Interviewer: A lone tyrosine sits in a loop at the edge of a mostly helical site, beside two methionines. The target is a DUF732 domain-containing protein from Mycobacteroides abscessus.

Its sequence is: MIRSITAAVVLALAFSPKAFADALDDQFVEHLRSVGIKVADSHMLVGNTAKTVCQMSQMGYGRAILVGAVQQDYPEYSDQTAGRFVSVAINNYCPS

The starting minibinder is: QSLLKELKEEFEEFKRNGGDDREGIARFLRKLEERYERAEARLRRLREEGDGSAAAEEEEDEIDIYIRMLRFLIRDKRSQLQQ

This is the structural model for those sequences.
Amino acid sequence: MIRSITAAVVLALAFSPKAFADALDDQFVEHLRSVGIKVADSHMLVGNTAKTVCQMSQMGYGRAILVGAVQQDYPEYSDQTAGRFVSVAINNYCPS
Amino acid sequence: QSLLKELKEEFEEFKRNGGDDREGIARFLRKLEERYERAEARLRRLREEGDGSAAAEEEEDEIDIYIRMLRFLIRDKRSQLQQ
């Protein structure tokens, strides 16, 4: 039945700014895991690291510096893992 | 919201007005350190006095990101002054 009115249900679930923000962080963590990055921290804190990466990228900081910023919060990440983190963070949180 | 925008605007002004000069970098670093101390105090007050509302949680998140940006910038500018 393709003429059902399902769009209203989707909009009702997106009314809360906090629920929307939490969903973005959950989606980000799923993306990290899909590329092999272990996530043991809270989704909110991981998302805040990623949002910080995006802000610093917009200020003109290059990739090597951004990798160091990720490793400040997650020192267990290798350069390669932190580099993937930077790429996923920019893709998910930076405005285009 | 406005905290991140203000920090970005100050960073751009710093680059125009003293970004290559050691005294300019030192002045900017001192401003960053003062903002960091105030932001930490604000976050502590929110955690102690906040009502757990969605608005309070949003403010905590914005300040958390702001503190992370300040920590990064402070480390970067301290390193530049040691060169």
């Amino acid at each position: 039945m393709i003429r059902s009115i399902t769009a209203a249900v989707v909009l009702a679930l997106a009314f809360s700014p906090k629920a929307f923000a939490d969903a973005l962080d959950d989606q980000f963590v799923e993306h990290l895991r899909s590329v092999g990055i272990k996530v043991a921290d809270s989704h909110m804190l991981v998302g805040n690291t990623a949002k910080t990466v995006c802000q610093m990228s917009q200020m003109g900081y290059g990739r090597a510096i951004l990798v160091g910023a990720v490793q400040q919060d997650y020192p267990e990440y290798s350069d390669q893992t932190a580099g993937r983190f930077v790429s996923v963070a920019i893709n998910n949180y930076c405005p285009s | 919201q406005s905290l991140l925008k203000e920090l970005k605007e100050e960073f751009e002004e710093f680059k125009r007005n003293g970004g290559d000069d050691r005294e300019g970098i030192a002045r900017f670093l001192r401003k960053l350190e003062e903002r960091y101390e105030r932001a930490e105090a604000r976050l502590r007050r929110l955690r102690e006095e906040g009502d757990g509302s969605a608005a309070a949680e949003e403010e905590e998140d914005e300040i958390d990101i702001y503190i992370r940006m300040l920590r990064f910038l402070i480390r970067d500018k301290r390193s530049q002054l040691q060169q």

How do they meet?

Designer: Binder helix 3 lies along the site, from target Lys18 to that tyrosine, Tyr61, while helix 1 reaches target Gln55 and Met59. All structures and binding effects here are computed predictions, with none measured at the bench. Each mutant is compared with the template, the best design so far.

Interviewer: What does L4K+F11L do?

Designer: It ranks far lower. In helix 1, Leu4 grazes target Gln55 and Phe11 rests on target Met59 and Tyr61. The mutant has no reliable predicted placement, so I can't describe new contacts or blame either mutation.

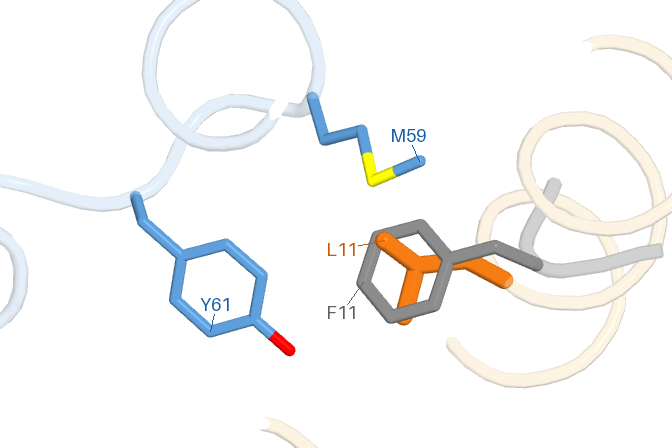
F11L beside target Met59 and Tyr61, with the old side chain gray, the new one orange and target residues blue. In every panel, a dashed line is a polar contact in that particular model; only those that persist from model to model count as bonds in the text.

Interviewer: And F11N alone?

Designer: That ranks lower. Asparagine keeps target Met59 but loses Tyr61, suggesting that a small polar group covers this hydrophobic patch less well than a ring.

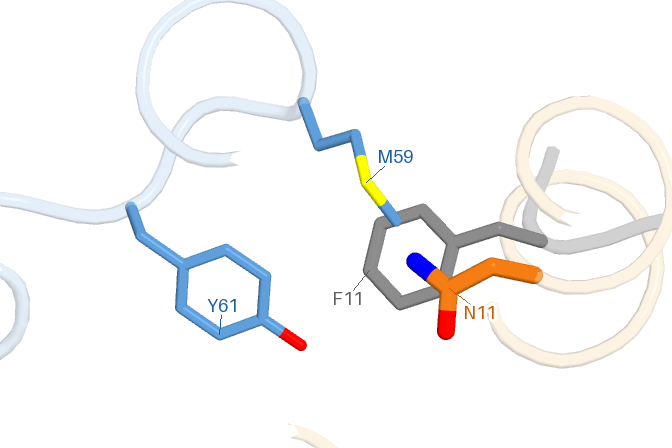
F11N with target Met59 and Tyr61.

Interviewer: How about F72Y, in helix 3?

Designer: Far lower. Phe72 sits against target Met56, Tyr61, Ile65 and Ala69. Tyrosine loses Tyr61 and touches Gly68 instead. Its added hydroxyl may be awkward to fit in this largely nonpolar spot.

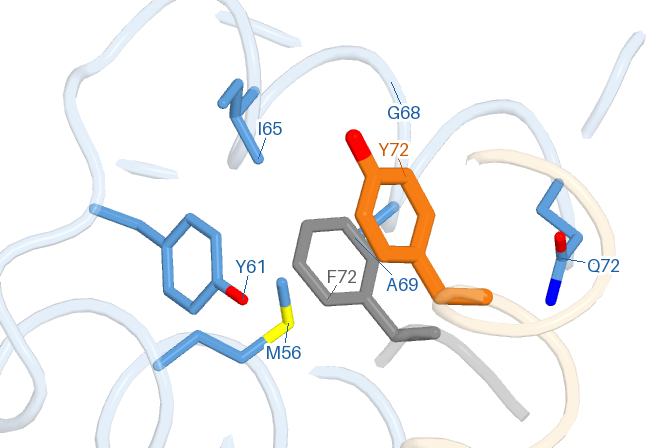
F72Y among target Met56, Tyr61, Ile65, Gly68 and Ala69.

Interviewer: What happens with G24V+A54D?

Designer: It ranks higher and becomes the template. Position 24, in helix 2, has no lasting target contact either way. In helix 3, Asp54 reaches target Lys18, which alanine does not, and binder Leu4 settles against target Gln55. An acid near lysine plausibly helps, but valine could also steady helix 2.

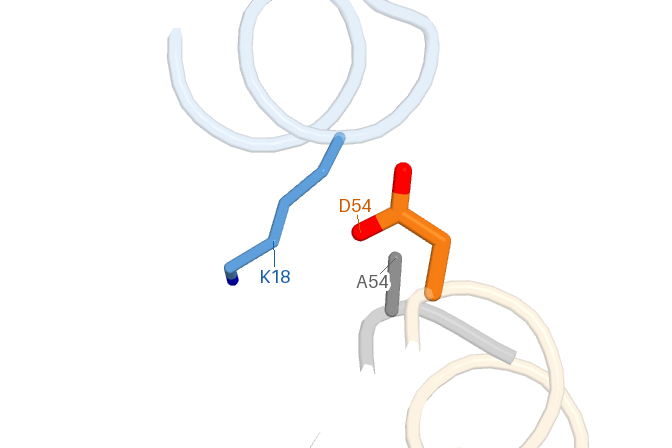
A54D with target Lys18.

Interviewer: And D61S?

Designer: It ranks about level, so the template stays. This helix 3 position trades contact with target Met44 for a hydrogen bond to target Asn48, while binder Arg71 loses its salt bridge to target Asp73. The changes may offset each other.

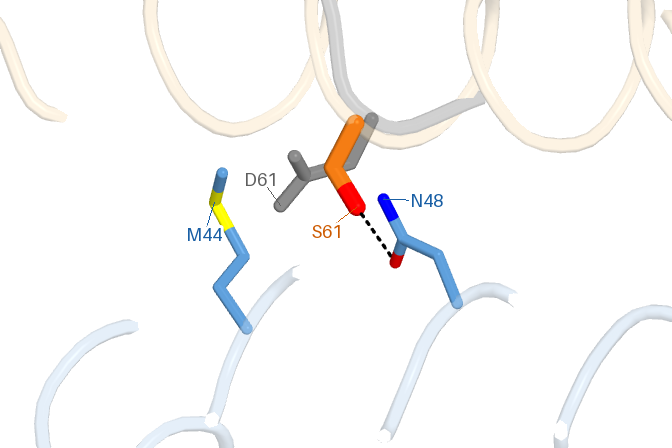
D61S with target Met44 and Asn48.

Interviewer: Where does K8F+R68Q land?

Designer: Far lower. In helix 1, Phe8 keeps target Met59 but cannot make lysine's hydrogen bonds to Gln55 and Gln58. In helix 3, Arg68 lies along target Asn48 and Thr52, hydrogen-bonds to Thr49 and forms a salt bridge with Asp73. Glutamine loses those last two links, bonding to Thr52 instead. Binder Leu4 also leaves target Gln55. Either mutation could be responsible.

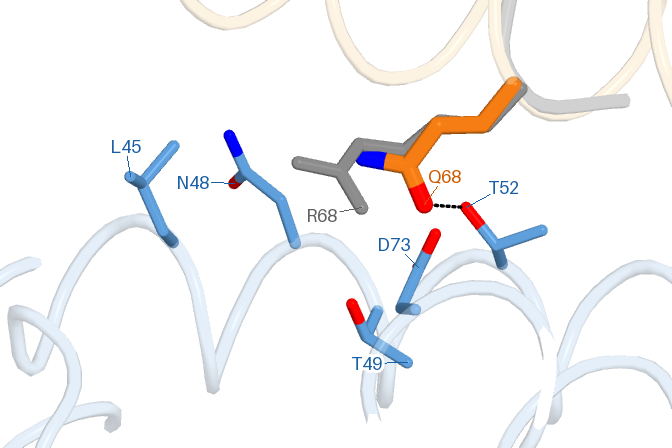
R68Q with target Asn48, Thr49, Thr52 and Asp73.

Interviewer: What about L4I+R42E?

Designer: This pair ranks higher and is carried forward. Ile4 touches target Gln55 just as leucine does, and position 42, in helix 2, has no persistent target contact before or after. The contacts don't explain the gain.

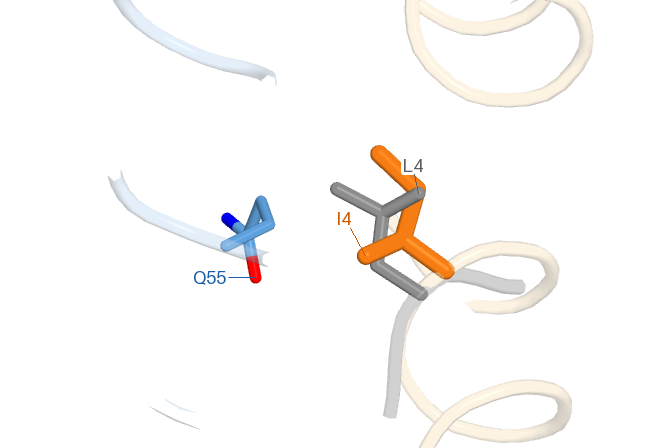
L4I with target Gln55.

Interviewer: How does R68H fare?

Designer: It ranks far lower. Histidine keeps target Thr52 and hydrogen-bonds to Asp73, but loses Asn48, Thr49 and the salt bridge. A hydrogen bond from binder Arg75 to target Gln72 doesn't compensate. A short, stiff ring probably cannot span this stretch.

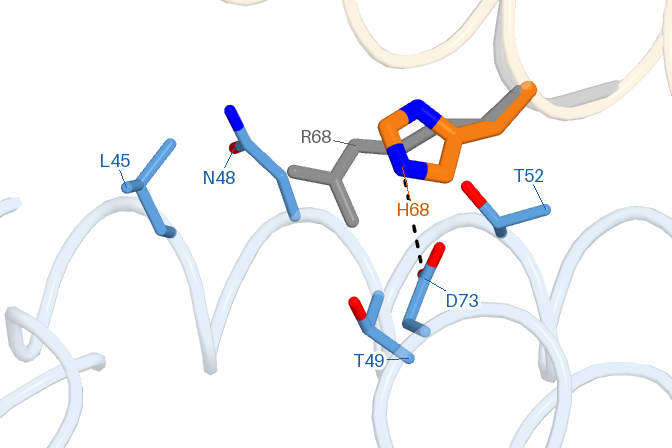
R68H with target Asn48, Thr49, Thr52 and Asp73.

Interviewer: And I4V+D76G?

Designer: Far lower in rank. Val4 still meets target Gln55, but Gly76, late in helix 3, gives up aspartate's packing and hydrogen bond with target Tyr61. Glycine also tends to loosen helices, so I suspect D76G, though it isn't tested alone.

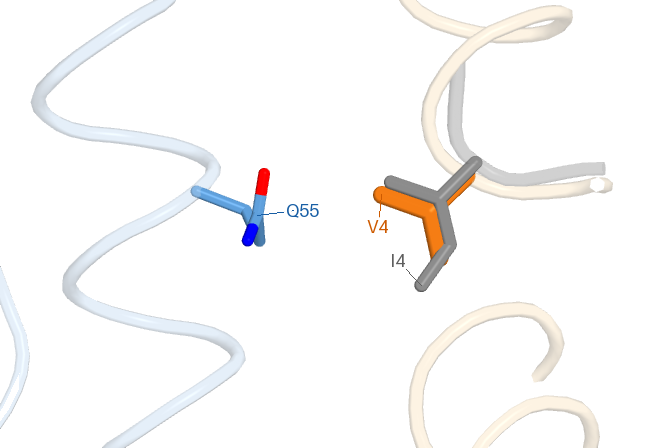
I4V with target Gln55.

Interviewer: What comes of R68M+F72L?

Designer: The rank hardly moves. Met68 lies along target Asn48, Thr49 and Thr52 without arginine's polar links, and Leu72 keeps only target Met56 and Ala69. Binder Ile65 gains target Thr52, while binder Arg71 loses its salt bridge. A long, flexible chain may suffice at 68, though leucine could be masking a cost.

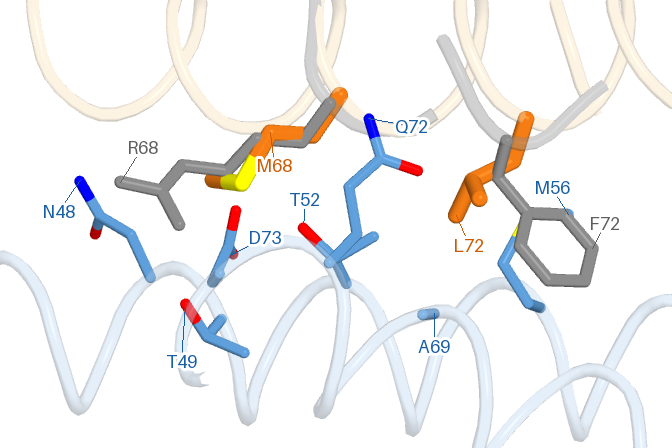
R68M+F72L with target Asn48, Thr49, Thr52, Met56, Ala69 and Asp73.

Interviewer: And E58K+M69F, both in helix 3?

Designer: That mutant ranks far lower. Position 58 makes no stable target contact in either form. Phe69 adds target Met59 to methionine's Gln55 and Met56, but binder Leu73 loses both target methionines and binder Arg68 loses target Thr52, despite gains at binder Lys8 and Arg75. The ring may crowd its neighbors, although the charge reversal could contribute.

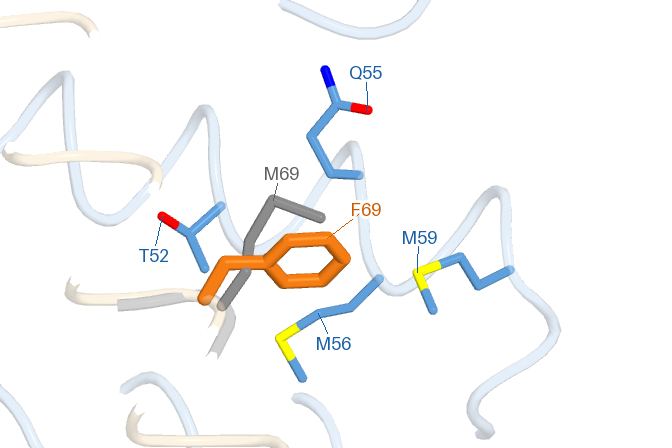
M69F with target Thr52, Gln55, Met56 and Met59.

Interviewer: What does F72I give?

Designer: A higher rank, and a new template. Isoleucine keeps target Met56 and Ala69 while releasing target Tyr61 and Ile65, and binder Arg75 gains a hydrogen bond to target Gln72. A compact hydrophobe may seat the helix better. Since tyrosine also loses target Tyr61, that loss alone can't explain its result.

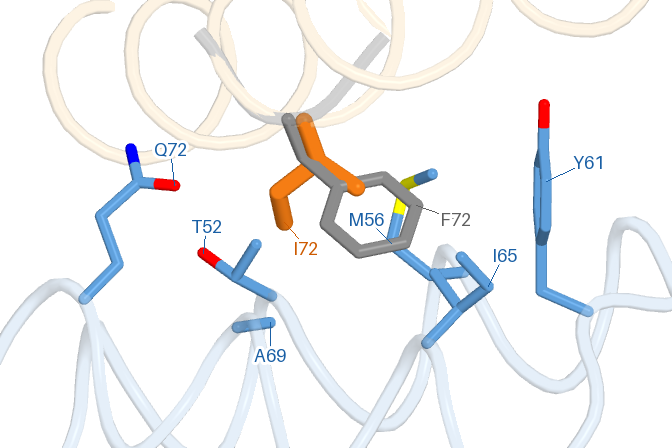
F72I among target Met56, Tyr61, Ile65, Ala69 and Gln72.

Interviewer: How about Q1F+D54N?

Designer: It ties, more or less. At the binder's tip, Phe1 loses glutamine's glancing touch on target Gln55. Asn54 still meets target Lys18, so a negative charge seems dispensable there.

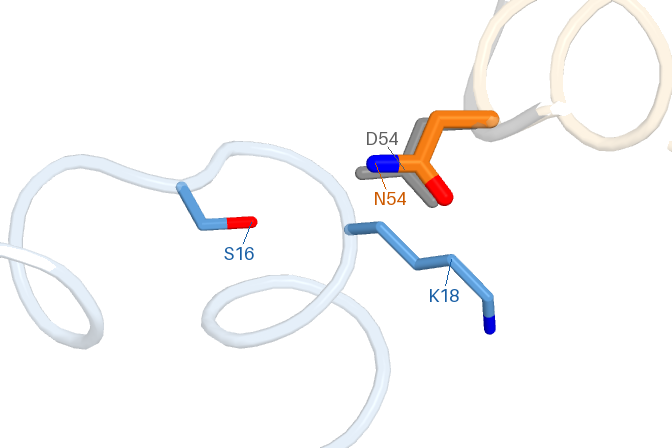
D54N with target Ser16 and Lys18.

Interviewer: And E58A+D61S?

Designer: Its rank is essentially unchanged. Ala58 drops a faint contact with target Pro17, and Ser61 again exchanges target Met44 for a hydrogen bond to Asn48. Neither binder acid looks essential.

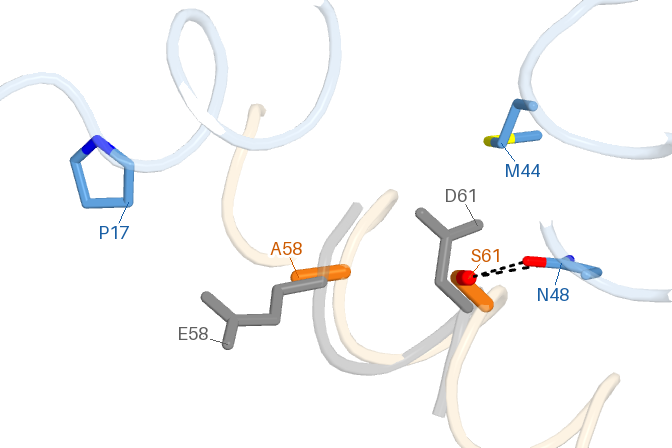
E58A+D61S with target Pro17, Met44 and Asn48.

Interviewer: What about I65Y+R68Y?

Designer: It ranks far lower, with no dependable predicted arrangement. In the template, binder Ile65 rests on target Asn48 and Lys51, about a helical turn from Arg68. Two bulky rings may not fit there, but their effects can't be separated.

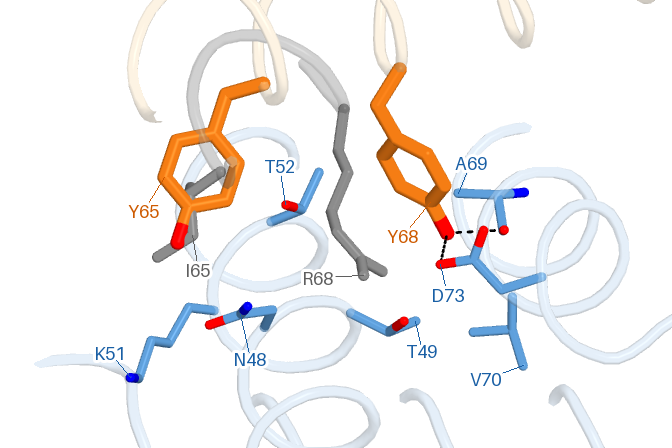
I65Y+R68Y with target Asn48, Thr49, Lys51, Thr52 and Asp73.

Interviewer: Where does L73F rank?

Designer: Lower. In helix 3, phenylalanine touches the same target residues as leucine, Met56, Met59 and Tyr61, but binder Asp76 loses both its packing and its hydrogen bond with that tyrosine. The larger side chain seems to disturb the pairing.

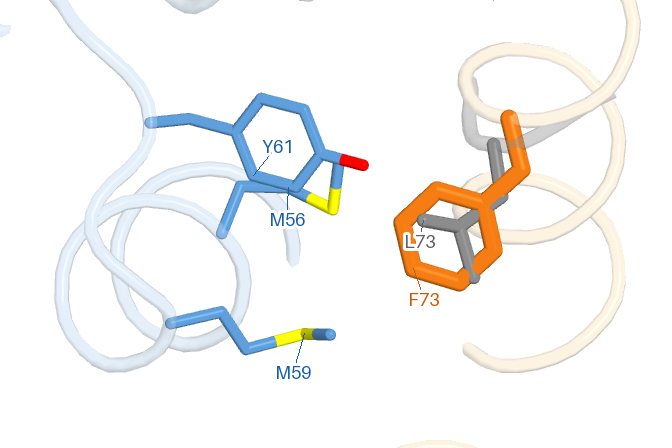
L73F with target Met56, Met59 and Tyr61.

Interviewer: And D54E+K77Q?

Designer: It ranks alongside the template. Glu54 keeps target Lys18, and Gln77, late in helix 3, only brushes target Tyr61, as lysine does. Both positions appear tolerant.

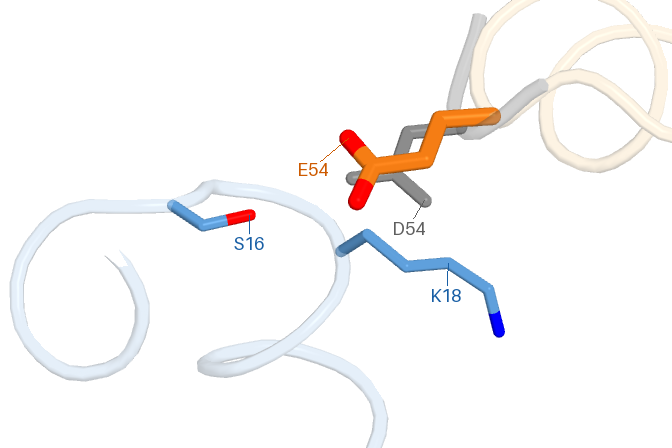
D54E with target Ser16 and Lys18.

Interviewer: What does R68K do?

Designer: It ranks about the same. Lysine retains target Asn48, Thr52 and the Asp73 salt bridge, though not the Thr49 hydrogen bond. Binder Ile65 gains target Thr52 and binder Arg71 loses its salt bridge. Like methionine, lysine is long and flexible, which may be what this position needs.

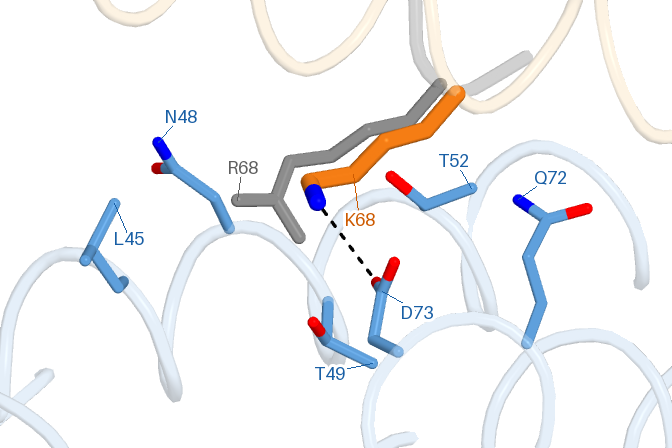
R68K with target Asn48, Thr49, Thr52 and Asp73.

Interviewer: Which design is best overall?

Designer: The one carrying L4I+G24V+R42E+A54D+F72I. It ranks far higher than the start, with a confidently predicted interface.

Its sequence is: QSLIKELKEEFEEFKRNGGDDREVIARFLRKLEERYERAEAELRRLREEGDGSDAAEEEEDEIDIYIRMLRILIRDKRSQLQQ

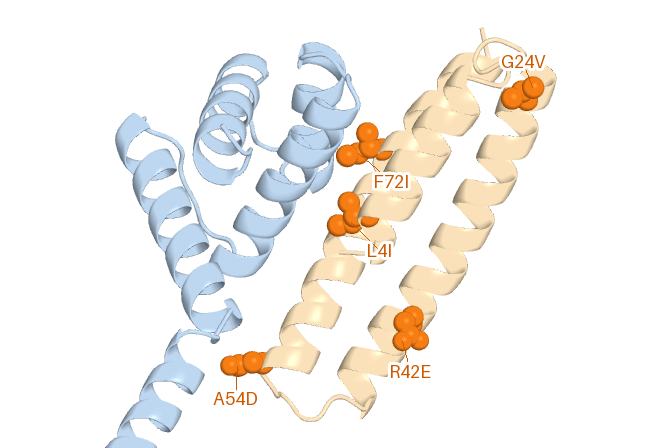
The final complex, with the target pale blue, the binder pale orange and side chains that differ from the start as orange spheres.

Interviewer: So what does this target want from a binder?

Designer: The predictions favor a helix presenting nonaromatic hydrophobes, Met69, Ile72 and Leu73, to the patch around target Met56, with binder Phe11 covering target Met59 and Tyr61. Binder position 68 suits a long, flexible chain, arginine or lysine, running past target Thr52 to Asp73.

Around that core, they favor keeping binder Asp76 bonded to target Tyr61, Lys8 bonded to target Gln55 and Gln58, Ile65 against target Asn48 and Ile4 against target Gln55, though that evidence comes mainly from paired mutations. Binder position 54, beside target Lys18, accepts aspartate, asparagine or glutamate, and position 61 accepts aspartate or serine.

They disfavor asparagine at binder position 11, histidine at 68, tyrosine at 72 and phenylalanine at 73. Less certainly, they argue against glycine at 76 and aromatic rings at 8, 65 and 69.